# Tuning a nanobody against a bacterial DUF952 protein

The target is a bacterial DUF952 domain-containing protein: MLLDIYKILTIEQWEKAQETGQVKVPLDEKDGFIHLSTATQLAATLSFFFEDCETLILLELKQQEFKETLIFEAPSPKDTRNSPFPHLYAPLNIAQVSKVWEIERGAFLLPKEILLKAEHS

The starting binder is a nanobody: QVQLQESGGGLVQAGGSLRLSCAASGFTDSTDPSGWYRQAPGKEREFVAWITRGGSTEYADSVKGRFTISRDNAKNTVYLQMNSLKPEDTAVYYCARLAKLGSIWYKYWGQGTQVTVSS

The target site spans a helix bearing W14 and Q18 to T20, the loop after it, a stretch from N93 to V97, and strand residues I57 and S98 to E102. The binder's CDR2 loop meets the helix end, its CDR3 loop follows the strand, and its framework covers target A95. Numbering is sequential along each chain, without an antibody scheme.

All structures and binding effects here are computed predictions, and none is an experimental measurement. Each variant is built on and compared with the baseline, the best design so far.

## T52V and S103G

What happens with valine at CDR2 position 52 and glycine at CDR3 position 103? The variant is predicted to bind far more weakly. In the baseline, binder T52 hydrogen-bonds to the backbone of target E19 and rests against T20 and G21, while binder S103 forms a backbone hydrogen bond with target E102. The variant has no reliable placement, and this pair alone cannot tell us which swap matters.

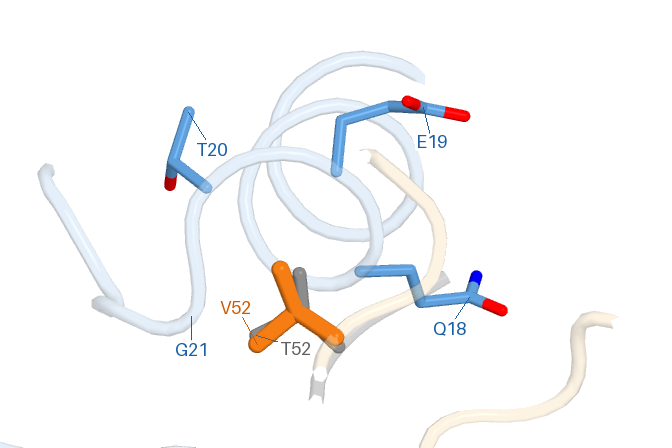
T52V beside target Q18 to G21, with the old side chain gray, the new one orange and the target blue. The close-ups each come from a single predicted structure, whose polar contacts are dashed; a bond that most other predictions lack is treated as absent in the text.

## G54S

Can this CDR2 glycine become serine? Predicted binding is much weaker. Binder G54 makes a backbone-to-backbone hydrogen bond with target E19. Serine could in principle do the same, but its pose is uncertain. The loop may need a shape that glycine adopts more easily.

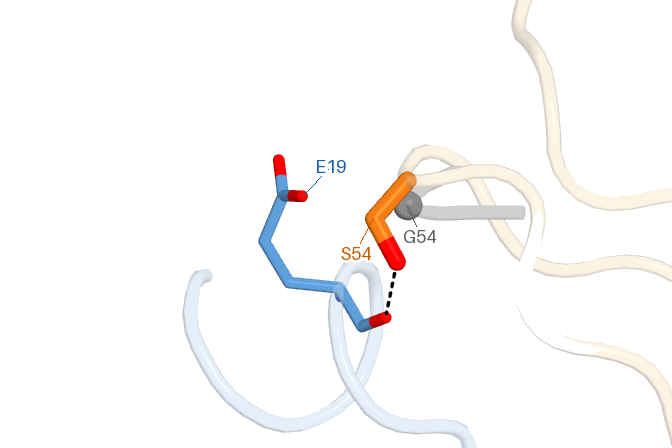
G54S beside target E19.

## S103G

How does S103G fare alone? It is predicted to bind far more weakly, so it could account for the earlier pair's loss. Whether the backbone bond to target E102 survives is unclear. Glycine may leave this part of CDR3 too flexible to pair with the strand.

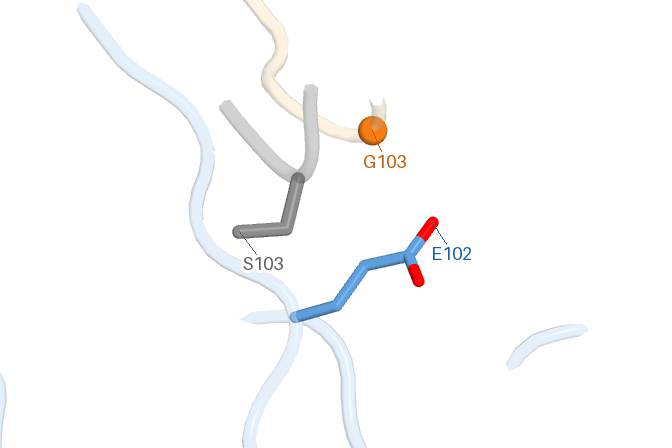
S103G beside target E102.

## R53Y

Would tyrosine suit CDR2 position 53? Modelled binding weakens sharply. Binder R53 lies against target Q18 and E19 and hydrogen-bonds to Q18, including backbone to backbone. A rigid ring may be unable to copy arginine's flexible, polar reach, though no dependable structure shows this.

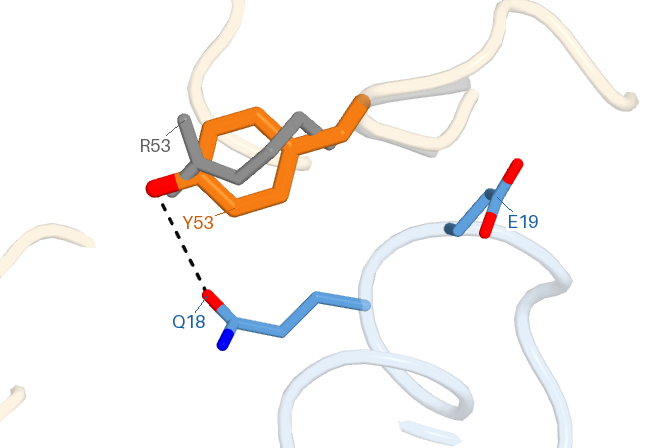
R53Y beside target Q18 and E19.

## K100S

What if this CDR3 lysine becomes serine? The result is a large drop in predicted binding. Binder K100 forms a salt bridge with target E102. The new pose is unresolved, but a short, neutral serine cannot supply that charge pair.

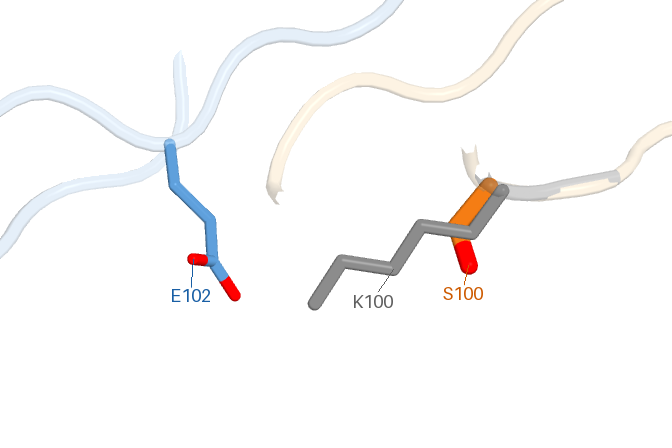
K100S beside target E102, with the variant laid onto the earlier design's pose.

## T52L

Does leucine fit at position 52? This variant is expected to bind far more weakly and cannot be placed with confidence. Leucine lacks the hydroxyl that threonine offers the backbone of target E19, and its bulk may crowd T20 and G21.

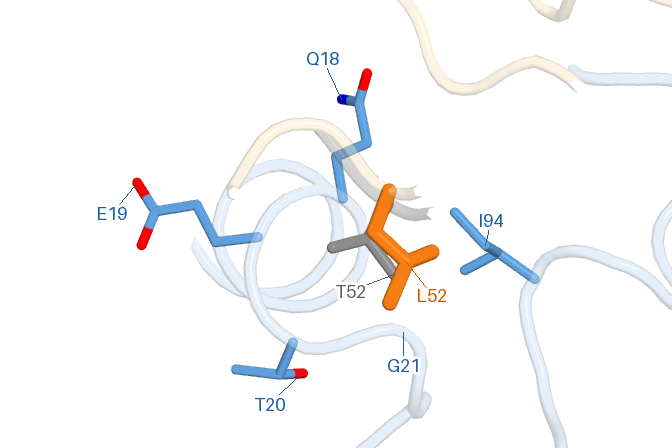
T52L beside target Q18 to G21 and I94.

## L98F and Y106G

What follows from adding one ring to CDR3 and removing another? The pair is predicted to bind more weakly. In the baseline, binder L98 touches target W14, and binder Y106 leans on target K99. Crowding at the first contact or loss of the second could be responsible, but the swaps are not separated and the new geometry is uncertain.

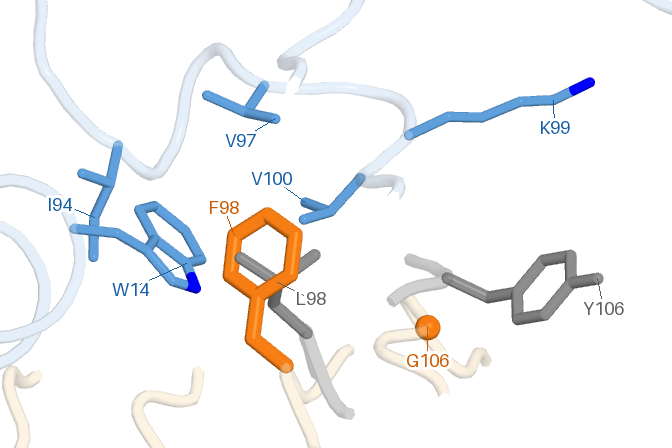
L98F and Y106G beside target W14, I94, V97, K99 and V100.

## G54K

Could lysine serve at position 54? Predicted binding is weaker. A positive charge near target E19 sounds attractive, but glycine's bond is to that residue's backbone. No trustworthy pose shows a new salt bridge, and losing glycine may again strain the loop.

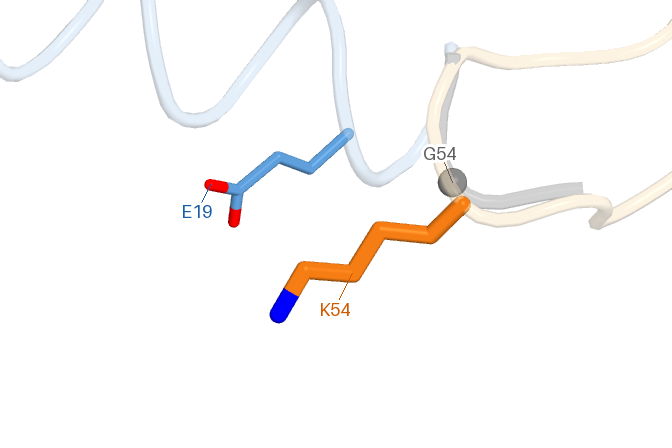
G54K beside target E19.

## I104V

What does trimming this CDR3 isoleucine to valine do? The variant is predicted to bind more tightly and becomes the baseline. Both side chains sit against target K99 and W101, so the contacts do not explain the gain. Valine keeps the branched, nonpolar character that suits a strand, with one carbon fewer.

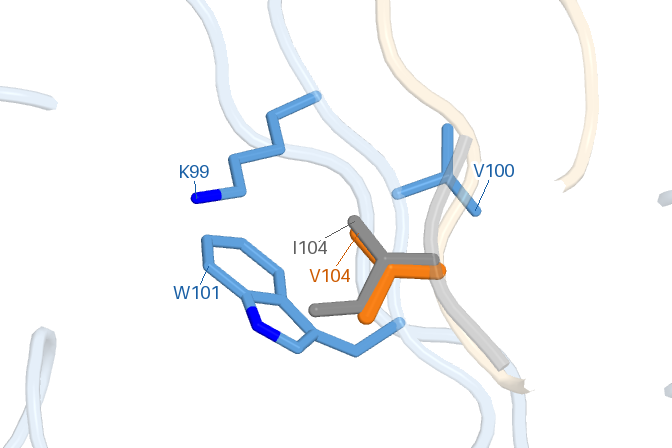
I104V beside target K99, V100 and W101.

## T52V and S103G with V104

Does the first pair behave differently on the new baseline? Again it is predicted to bind far more weakly, with no settled pose. Binder V104 apparently cannot offset changing the residues that bond to target E19 and E102.

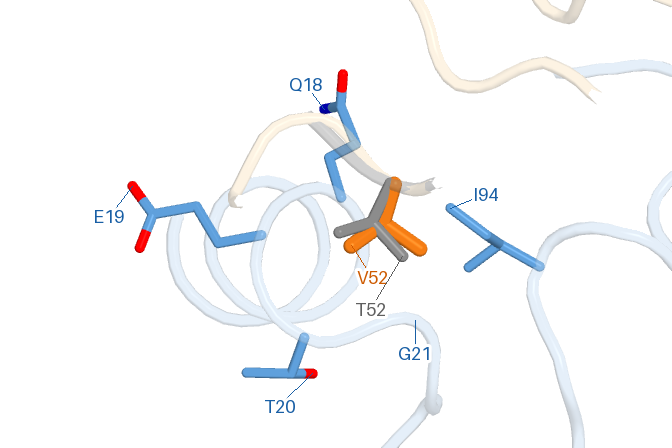
T52V beside target Q18 to G21 and I94.

## S103T

How about threonine at position 103? Predicted binding is about the same, and the baseline keeps serine. Threonine preserves the backbone bond with target E102. Together with S103G, this suggests that a restrained backbone matters more here than the exact side chain.

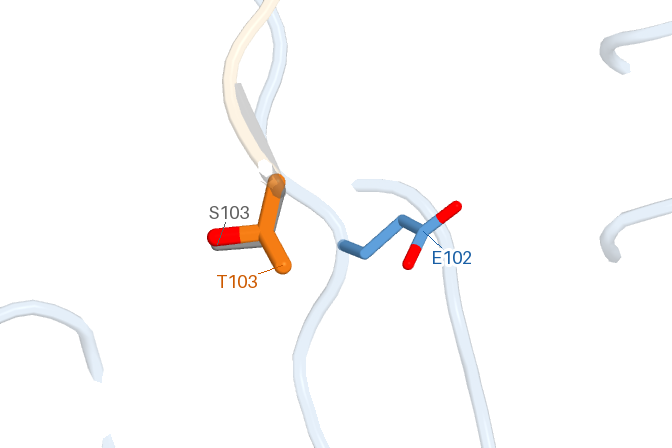
S103T beside target E102.

## T52S

What if position 52 shrinks to serine? Tighter binding is predicted, and S52 joins V104 in the baseline. Serine keeps the hydrogen bond to the backbone of target E19 and the contact with T20, but no longer presses on G21. Dropping the methyl while keeping the hydroxyl may ease a snug fit.

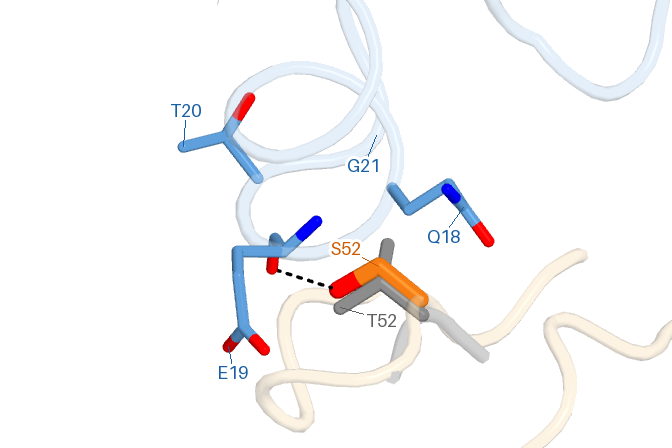
T52S beside target Q18 to G21.

## K100N

Can asparagine stand in for binder K100? The variant is predicted to bind much more weakly, and its placement is doubtful. Like serine, asparagine is polar but neutral, which points to the salt bridge with target E102 as the missing ingredient.

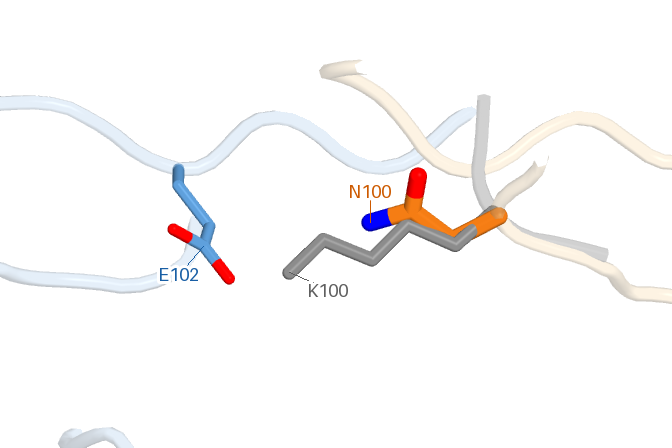
K100N beside target E102.

## G54D

What does aspartate do at position 54? Computed binding is far weaker. Binder D54 keeps the backbone bond to target E19 and adds packing there. However, binder S52 shifts its hydrogen bond from the backbone of target E19 to that of G21, and binder V104 loses touch with target W101. Bulk and like charge beside E19 may displace the binder.

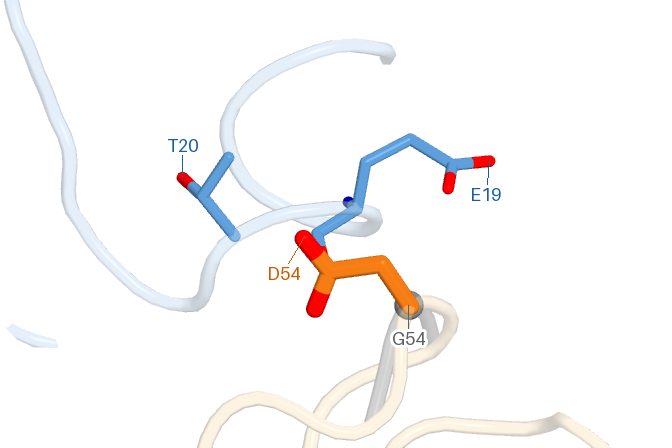
G54D beside target E19 and T20.

## S52V

How does valine fare at position 52 without a second swap? It is predicted to bind far more weakly. Valine touches target E19, T20 and G21 but loses serine's hydrogen bond, and binder W50 comes away from target I94. Extra nonpolar contact seems a poor trade for the hydroxyl.

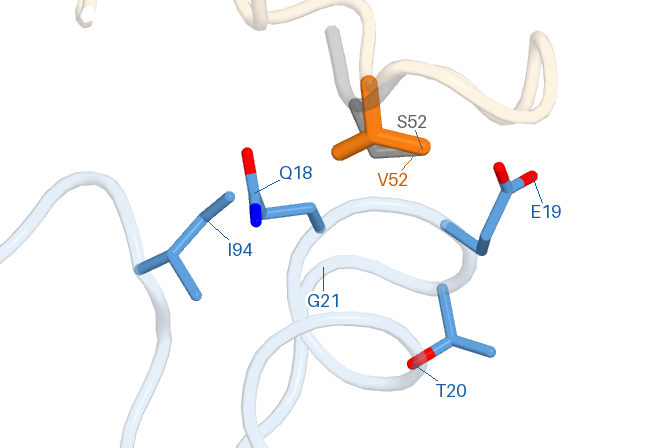
S52V beside target Q18 to G21 and I94.

## S56N and K100R

What comes of asparagine at CDR2 position 56 with arginine at 100? The variant is predicted to bind more tightly, and both swaps enter the baseline. Where binder S56 only grazes target E19 and T20, N56 rests on T20 and hydrogen-bonds to its backbone, plausibly thanks to its longer reach. Binder R100 keeps the salt bridge with target E102, while binder R53 loses its packing against target Q18. Neither swap can be credited alone.

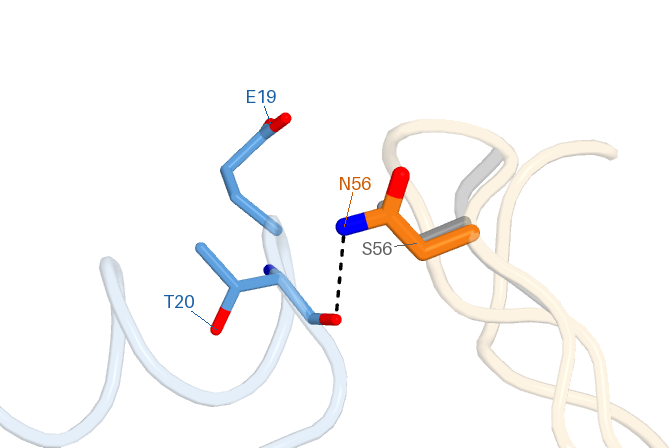
S56N beside target E19 and T20.

## L101R

What if binder L101 in CDR3 becomes arginine? Predicted binding is essentially unchanged, so leucine stays. Neither side chain makes a lasting contact with the target, which probably leaves the added charge without a partner.

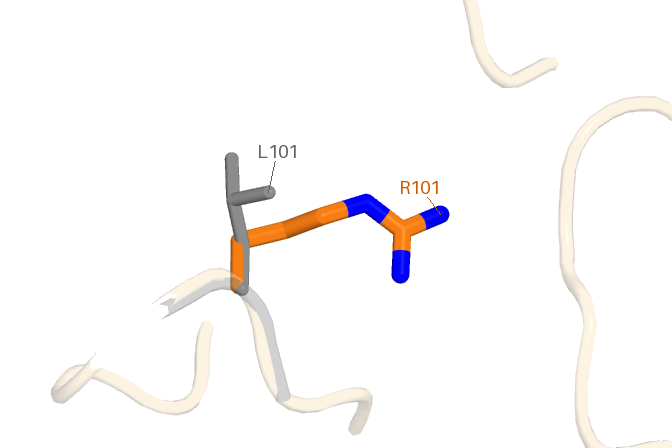
L101R, with no target residue close enough to be drawn.

## S52V and E58N

How does valine at 52 combine with asparagine at CDR2 position 58? Far weaker binding is predicted. Binder S52's contacts with target E19 and T20 vanish, as does binder E58's faint touch on target Q22 and N93. Binder N56 also releases target T20, and binder W50 leaves target I94. S52V is already costly alone, so the effect of E58N remains unknown.

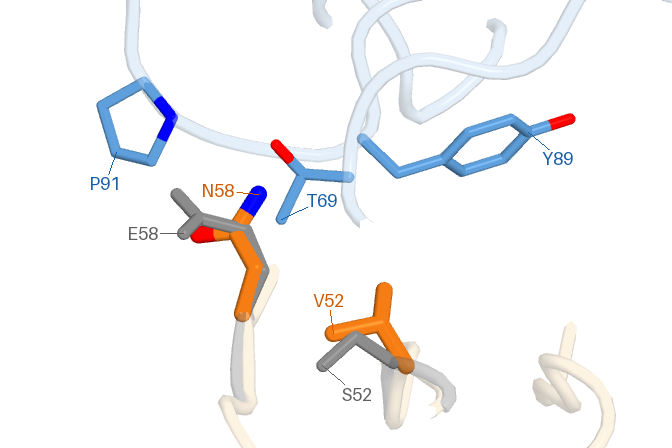
S52V and E58N with target T69, Y89 and P91, the old binder laid onto the new pose.

## S52N and G54L

Would CDR2 take asparagine at 52 and leucine at 54? This variant is predicted to bind much more weakly. Binder N52 touches target T20 and binder L54 touches target E19, but both positions lose their hydrogen bonds to the E19 backbone. Binder N56 loses its hold on T20 too. The larger side chains may together push the loop off the helix end.

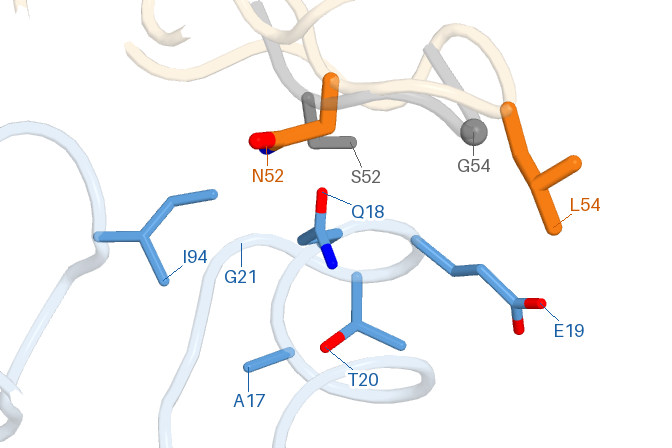
S52N and G54L beside target A17 to G21 and I94.

## The resulting design

The best design carries T52S, S56N, K100R and I104V. It has a confidently modelled interface and is predicted to bind far more tightly than the start.

Its sequence is: QVQLQESGGGLVQAGGSLRLSCAASGFTDSTDPSGWYRQAPGKEREFVAWISRGGNTEYADSVKGRFTISRDNAKNTVYLQMNSLKPEDTAVYYCARLARLGSVWYKYWGQGTQVTVSS

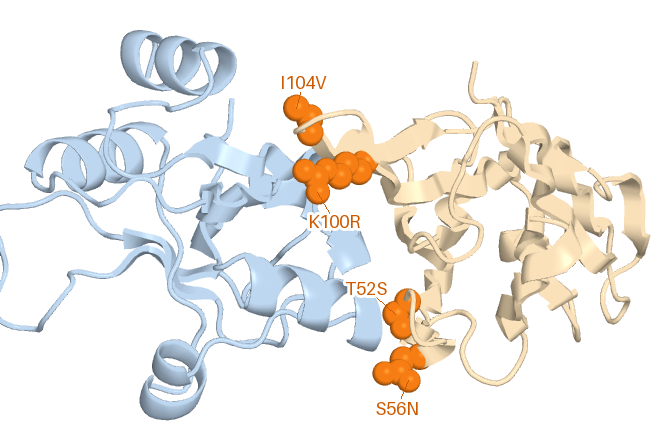
The final complex, with the target pale blue, the binder pale orange and the side chains that differ from the start as orange spheres.

## What this target wants

At the target's helix end, Q18 to T20, the predictions favor a compact CDR2 rich in hydrogen bonds to the target backbone. That means a small hydroxyl at binder position 52, preferably serine, with arginine at 53 and glycine at 54. Asparagine at 56 is favored in combination with R100.

Along the target strand, they favor a positive side chain at binder position 100 to meet target E102, serine or threonine at 103, and valine over isoleucine at 104. Binder position 101 accepts leucine or arginine.

Other binder residues support the modelled interface without being tested individually. W105 lies against target W14, I57, V100 and E102 and pairs with the V100 backbone, while L98 and Y106 touch target W14 and K99 respectively. Binder P33, F47 and W50 cover the target's I94 and A95 patch, and binder Y37 and K107 hydrogen-bond to the backbone there.

The predictions argue against nonpolar side chains at binder position 52, tyrosine at 53, replacing glycine at 54, neutral residues at 100 and glycine at 103. In these models, added packing does not make up for lost hydrogen bonds to the target's backbone.